# Mutations in a minibinder against a Geodermatophilaceae reductase

The target was a pyrimidine reductase family protein from a Geodermatophilaceae bacterium.

Target sequence: MRQLFPPPTGLLDDDGLDRAYGDEPADFLRINFVASADGASTLDGHAGGLGSPTDQQVLRLLRDRSDGILVGAGTARAESYRPLRDDPARSRARTGRGLARVPPLILVSRRLAIDPGEPIIANAVARTVIVTCAGSDRGRREALAAVTPVIVAGEDIVDLAAARSALAERGLRRLVCEGGPTLFSTALAAGIVDELCLTVSPMLTGPGAARIVDGHLQIDPVRLALRHLLEDDGYLFLRYAVDEGRP

Starting minibinder: MIELEDLMERLEKGFDREALEEWARQPEGGPALRAVLAKYDREEISEDKALYRAQKILQEVERARRAS

The two are predicted to dock like this:
């Protein structure tokens, strides 16, 4: 990994890469996405087709710095999310920073089409948290609540601002959101996104894939301030702060 | 012996200590890879960091082969 901005420029070691994503506030929501050079969020239906070993390392680094991992349940299923393990070296580094040994997954789902027996729930070392709304199926909420924490926020749609407050009360204050595009759209509309970490894959995929912000919500443009630009093997790693002066 | 391309493809599926140990006998990247595995075995680095460092070493081996 090479830092191109800010100065000093040059190669980063592991500690330098970790510091490049540092200085997060105590209450903080960052988004991590990969896109092709022509703006596709997937290749053949998967974000993994756009990534690299270095993109995966940044993903893991952002998780390691976070209290919890926020993701849409549909995206977790499509990208074949697995339960996080208690890795001794990672867990020691996290506890040294005042974090829990393993960050929980936080699954956002309006419909709760989630099997309580799924490995990402049943085999989770850190209990998975479910975020839904009051309009979700009550029987499904009760079945999930029997085995893992369930947060109800909003009525017919998930109220992400209320959900973030409820998560903070559980000590889940620094969050990395891994998408998908609809969840990112909802978070932007709620005005709760602090930072975008964007990987630009050095490929053109053509039309048909969703953009990283997608869905039916109307969203006013949001200005971004560049915090850093890193490069590895033609991949660009951008850290954007959301502009605090936005209307 | 495992081929470089086959090893790199296997590592896309996750950390594979046995496959990496087999490659570590090669002169091309072998010493660097042994150092990574030793740190992993001592719990000085996570499995994810070991995987990442191994993949970068093998990419450098691949580039060196294409340049010769």

All structures and binding changes were computed, reflecting how a predictive model judged each interface, and none was measured.

## E44M

The loop mutation E44M was disfavored by the calculation. The binder could not be placed reliably with either residue, so no contact explained the result. The starting sequence remained the baseline.

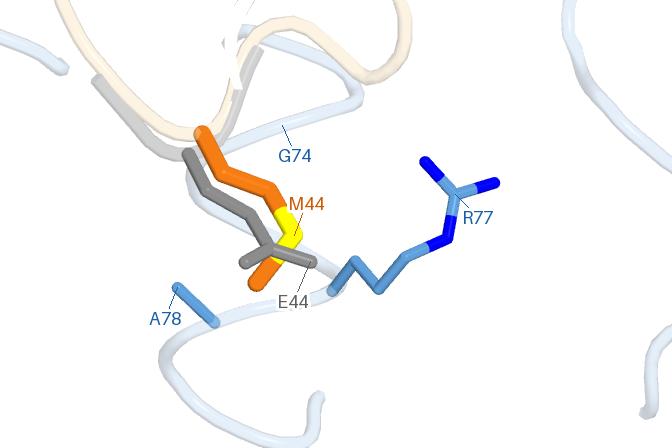
E44M near target Gly74, Arg77 and Ala78, with the old binder overlaid on the new pose (old side chain gray, new orange, target residues blue). The close-ups each come from a single predicted structure, whose polar contacts are dashed; the text follows the consensus of the predictions, so the two can differ.

## E43R/R53M/K56A

E43R/R53M/K56A was expected to reduce affinity and was dropped. It reversed a loop charge and removed positive charges from the binder's helix 4, but the binding mode stayed too uncertain to interpret.

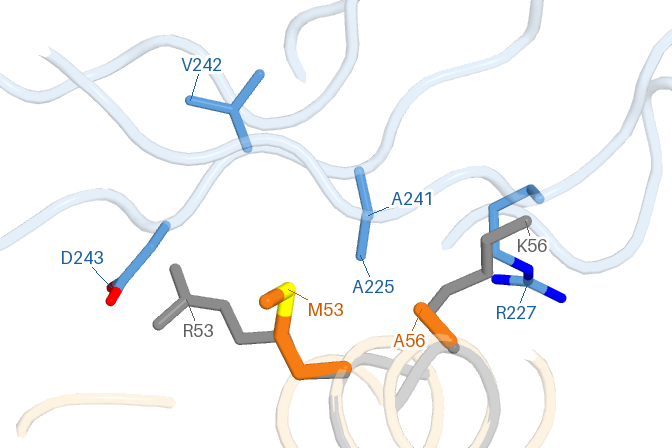
R53M and K56A near target Arg227 and Asp243, with the old binder overlaid on the new pose.

## E43R/E44R/E47K

The calculation disfavored E43R/E44R/E47K, which turned an acidic stretch at the start of helix 4 basic. No dependable pose emerged, and the baseline stood.

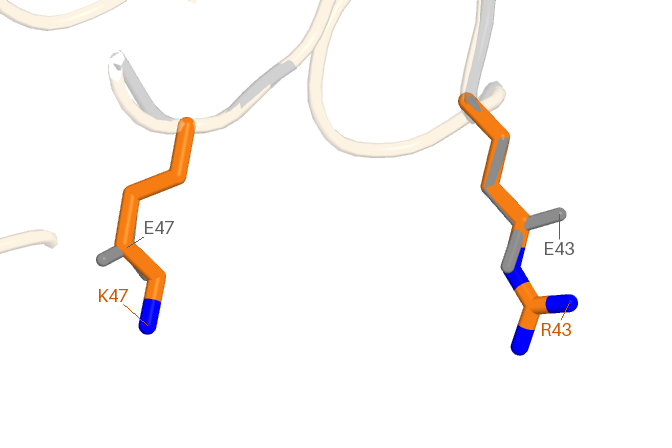
E43R and E47K, with the old binder overlaid on the new pose and no target residue close enough to draw.

## M8Y/K49M/Y52F/A67R

M8Y/K49M/Y52F/A67R left predicted affinity about the same. These mutations in helices 1 and 4 did not settle the binder's position and were not kept.

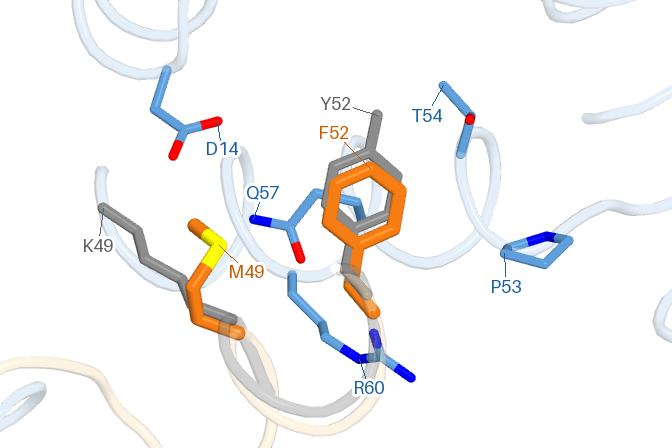
Y52F and K49M near target Asp14, Pro53, Gln57 and Arg60.

## E12N/K49R

E12N/K49R was expected to enhance affinity and became the baseline. A defined pose appeared, in which binder Arg49, on helix 4, lay against target Asp14 and formed salt bridges with Asp14 and Asp18. Arginine's broad guanidinium group suits neighboring carboxylates. Binder Asn12 made no consistent contact, although removing a charge there may also have mattered.

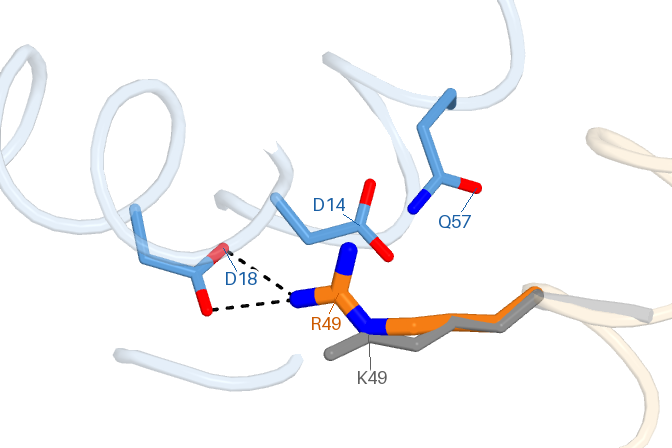
K49R with target Asp14, Asp18 and Gln57.

## K13R/Q59W

K13R/Q59W was disfavored by the calculation and discarded. Binder Lys13 had made no lasting contact, and Gln59 had only grazed target Pro53. With both enlarged, the pose became uncertain again, a loss those sparse contacts did not explain.

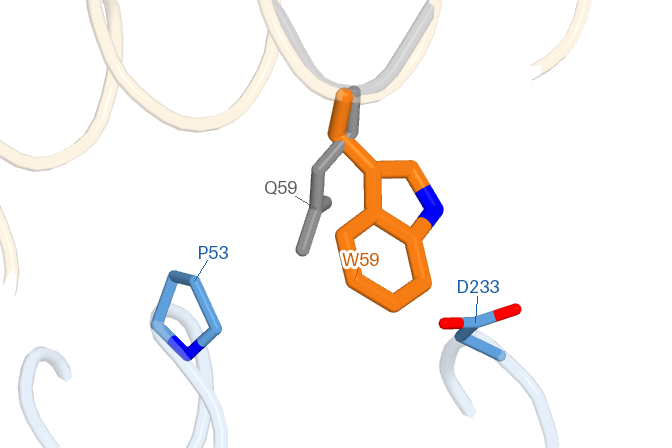
Q59W, overlaid on the earlier pose, with target Pro53 and Asp233.

## D48G/Y52H

Predicted affinity fell sharply with D48G/Y52H, and the baseline was retained. Binder Asp48 had formed salt bridges with target Arg60 and Arg90, while Tyr52 had rested on target Pro53, Thr54 and Gln57. The design had no reliable pose. Glycine removes the carboxylate and tends to destabilize helices, and histidine offers less nonpolar surface, so either mutation could have been responsible.

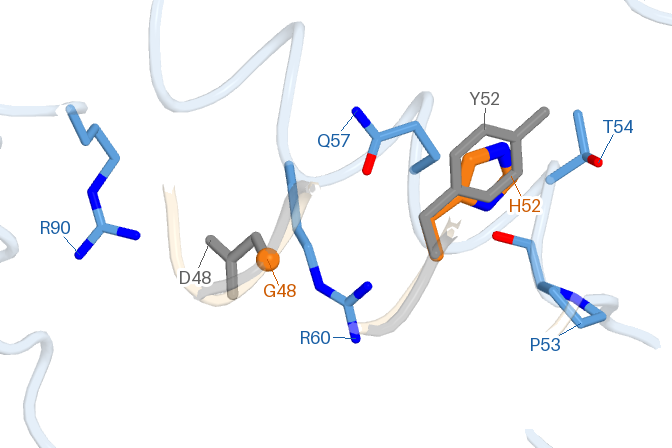
D48G and Y52H, overlaid on the earlier pose, with target Pro53, Gln57, Arg60 and Arg90.

## Y52I/Q55M/Q59W

The calculation favored Y52I/Q55M/Q59W, which became the baseline. On helix 4, Ile52 traded the tyrosine's contacts with target Pro53 and Thr54 for Gln56 and Arg60, while keeping Gln57. Binder Met55 covered target Gln56 as well as Pro53. Binder Trp59 lay over target Ser52 and Pro53 and hydrogen bonded to Asp233.

This nonpolar face plausibly suited the proline ring and glutamine methylenes. Tryptophan had been in a disfavored design earlier, so its value may have depended on its neighbors. Elsewhere, binder Glu47 gained a salt bridge with target Arg90, while binder Arg49 and Lys56 lost theirs with target Asp18 and Asp232, respectively.

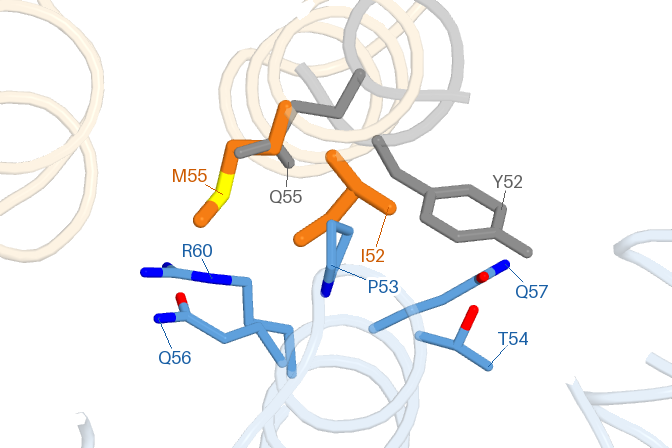
Y52I and Q55M with target Pro53, Gln56, Gln57 and Arg60.

## K13T/E47K

K13T/E47K was expected to reduce affinity greatly and was rejected. The backbone of binder Lys13 had hydrogen bonded to target Arg82, and binder Glu47 had paired with target Arg85 and Arg90. The pose was no longer well defined. Repulsion between Lys47 and those arginines was a likely cause, though threonine in helix 1 may have contributed.

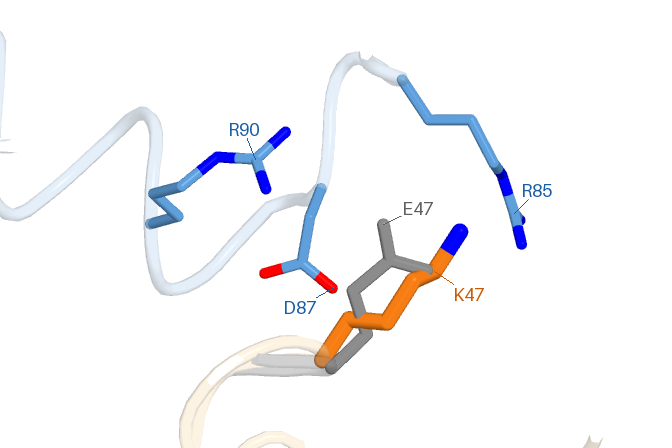
E47K, overlaid on the earlier pose, with target Arg85, Asp87 and Arg90.

## E47D

On its own, E47D was favored by the calculation and was carried forward. Binder Asp47 kept the salt bridges with target Arg85 and Arg90 and the backbone hydrogen bond to Asp87, despite lying near that like charge. The shorter side chain apparently let its neighbors seat better: binder Tyr40 gained a hydrogen bond to target Arg85, and binder Asp48 settled against target Arg90 and away from Asp64.

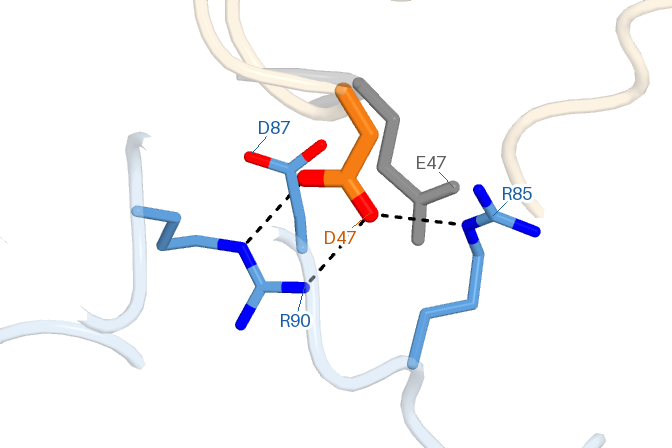
E47D with target Arg85, Asp87 and Arg90.

## Y40H

Y40H, in helix 3, was strongly disfavored, leaving the baseline unchanged. Binder His40 lost the tyrosine's hydrogen bond to target Arg85, probably for lack of reach. Salt bridges from binder Glu43 to target Arg92 and from binder Asp47 to target Arg90 also disappeared, suggesting that the tyrosine steadied the surrounding network.

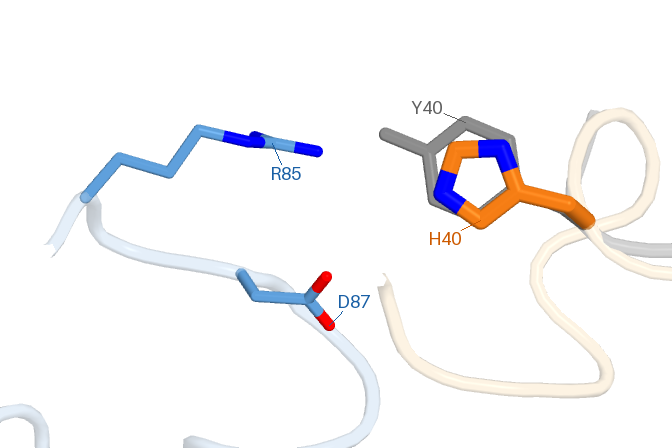
Y40H with target Arg85 and Asp87.

## K13R/F15Y/R49K/E62R

An increase in affinity was predicted for K13R/F15Y/R49K/E62R, and it became the baseline. Like the lysine before it, binder Arg13 lay along target Ser80 and Arg82 with a backbone hydrogen bond to Arg82, though it now brought like charges close. In the binder's adjoining loop, Tyr15 rested on target Arg85, replacing the phenylalanine's backbone bond to Arg82; aromatic rings pack well against arginine. Binder Tyr40 also gained a hydrogen bond to target Asp87.

Binder Lys49 only brushed target Asp14, so the former salt bridge appeared dispensable by this stage, and binder Arg62 made no stable contact. No mutation could be credited individually.

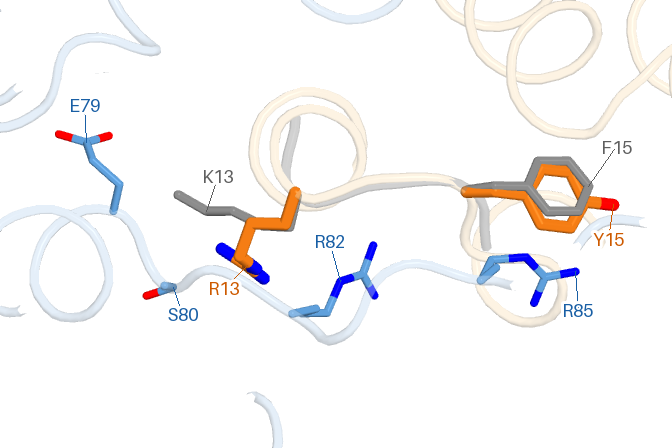
K13R and F15Y with target Ser80, Arg82 and Arg85.

## R13W/R63A

R13W/R63A brought a large predicted loss of affinity and was not adopted. Binder Trp13 still contacted target Ser80 and Arg82 but lacked the backbone hydrogen bond. Binder Ala63, on helix 4, gave up the salt bridge with target Asp233. Losing polar anchors at opposite ends of the interface may have outweighed any relief of repulsion at Arg82.

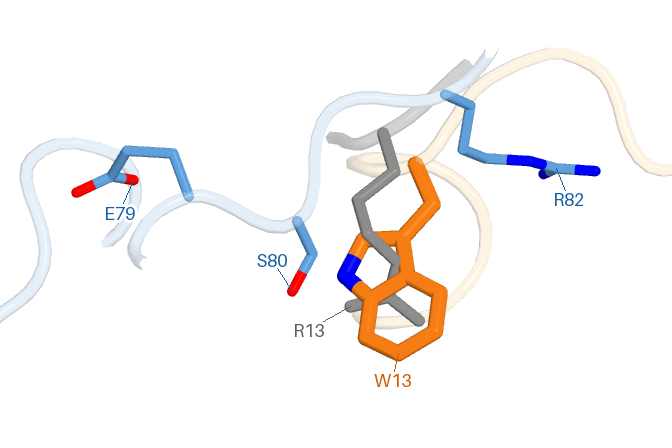
R13W with target Glu79, Ser80 and Arg82.

## Y40L/D47A

The calculation heavily disfavored Y40L/D47A, and the baseline held. Binder Leu40 could not make the tyrosine's hydrogen bonds to target Arg85 and Asp87. Binder Ala47 kept its backbone bond to Asp87 but lost the salt bridges with target Arg85 and Arg90. Packing by binder Arg13, Tyr15 and Leu51 also diminished. This charged patch seemed to need polar partners.

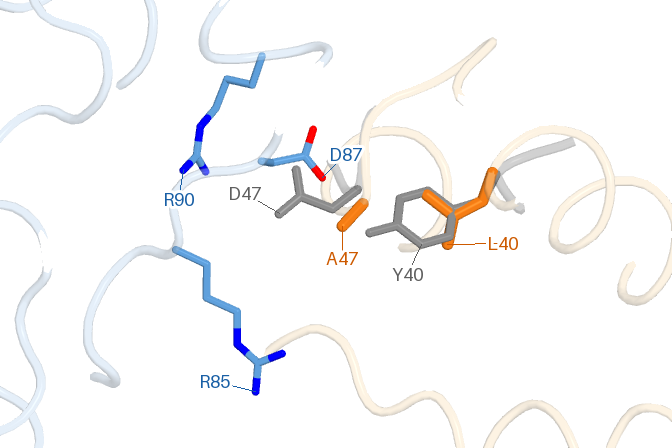
Y40L and D47A with target Arg85, Asp87 and Arg90.

## D47E

Restoring glutamate with D47E was expected to reduce affinity, so aspartate stayed. Binder Glu47 still paired with target Arg85 but no longer with Arg90. Binder Arg13 and Gly14 lost contacts with target Arg82, and Tyr15 left Arg85. The extra methylene probably displaced this side of the binder, consistent with the earlier preference for aspartate.

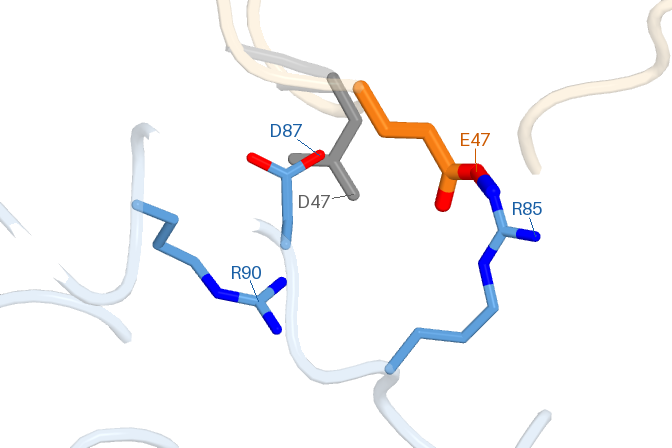
D47E with target Arg85, Asp87 and Arg90.

## R10K/R13V/G14R/K56L

R10K/R13V/G14R/K56L was strongly disfavored by the calculation and set aside. Binder Arg10 had scarcely reached target Arg82, but the backbones of Arg13 and Gly14 had hydrogen bonded to it. Binder Lys56 had contacted target Pro53 and hydrogen bonded to Gln57, a bond leucine's side chain cannot make. No trustworthy pose remained. Replacing the loop glycine may have strained the backbone, but the effects could not be separated.

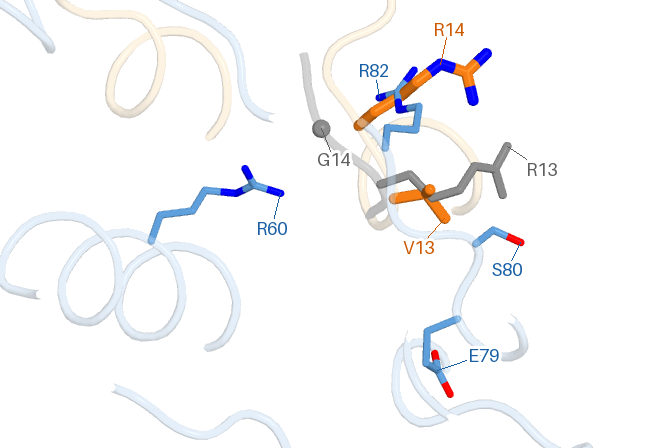
R13V and G14R, overlaid on the earlier pose, with target Glu79, Ser80 and Arg82.

## I52F

I52F was expected to reduce affinity substantially and was not kept. Binder Phe52 contacted target Pro53 and Gln57, whereas isoleucine had sat against Gln56 and Gln57. Binder Asp48 lost its salt bridge with target Arg60, Met55 its packing on Gln56, and Lys56 its hydrogen bond to Gln57. In this arrangement, the ring seemed too bulky for helix 4 to sit closely.

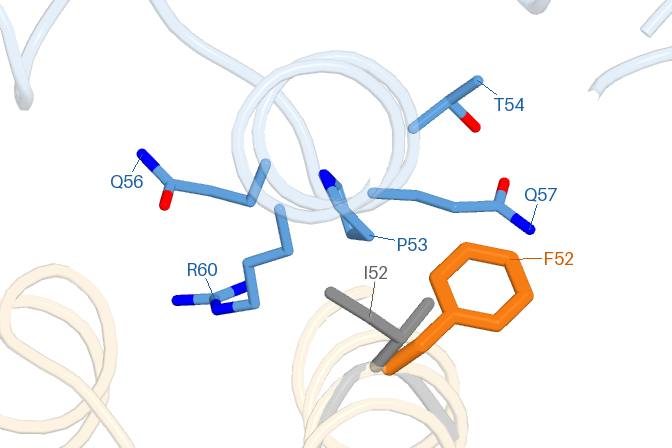
I52F with target Pro53, Gln56, Gln57 and Arg60.

## The best design and the target's preferences

The best design carried E12N/K13R/F15Y/E47D/Y52I/Q55M/Q59W/E62R, with position 49 back to lysine. The calculation favored it greatly over the start and modelled its interface with confidence.

Final sequence: MIELEDLMERLNRGYDREALEEWARQPEGGPALRAVLAKYDREEISDDKALIRAMKILWEVRRARRAS

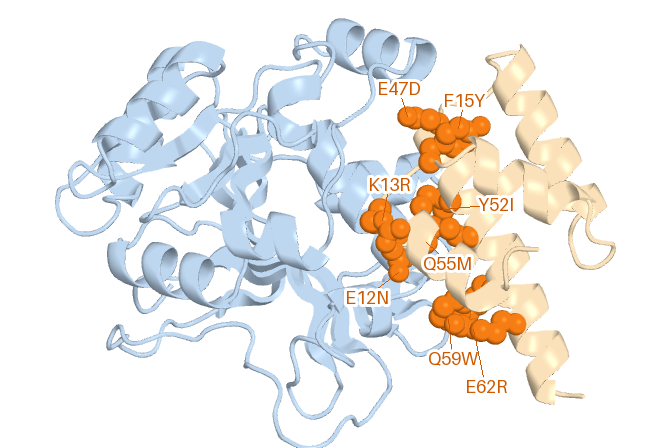
The final complex, with the target pale blue, the binder pale orange and side chains differing from the start as orange spheres.

The predictions favored acidic and hydrogen-bonding groups against the target's arginines. Binder Asp47 paired with Arg85 and Arg90, Asp48 with Arg60 and Arg90, Glu43 with Arg92, and Asp16 with Arg82. Binder Tyr40 reached Arg85 and Asp87, Tyr15 lay on Arg85, and the backbone at positions 13 and 14 held Arg82.

Against the target helix from Pro53 to Arg60, the predictions favored a nonpolar face of binder Leu51, Ile52, Met55 and Trp59. Polar bonds bordered it, from binder Lys56 to target Gln57 and from binder Trp59 and Arg63 to target Asp233.

Single mutations gave the clearest guidance: aspartate over glutamate at binder position 47, tyrosine over histidine at 40, and isoleucine over phenylalanine at 52. Combined mutations argued more tentatively against a basic or neutral residue at 47, removing Asp48 or Arg63, and disturbing the turn around Gly14.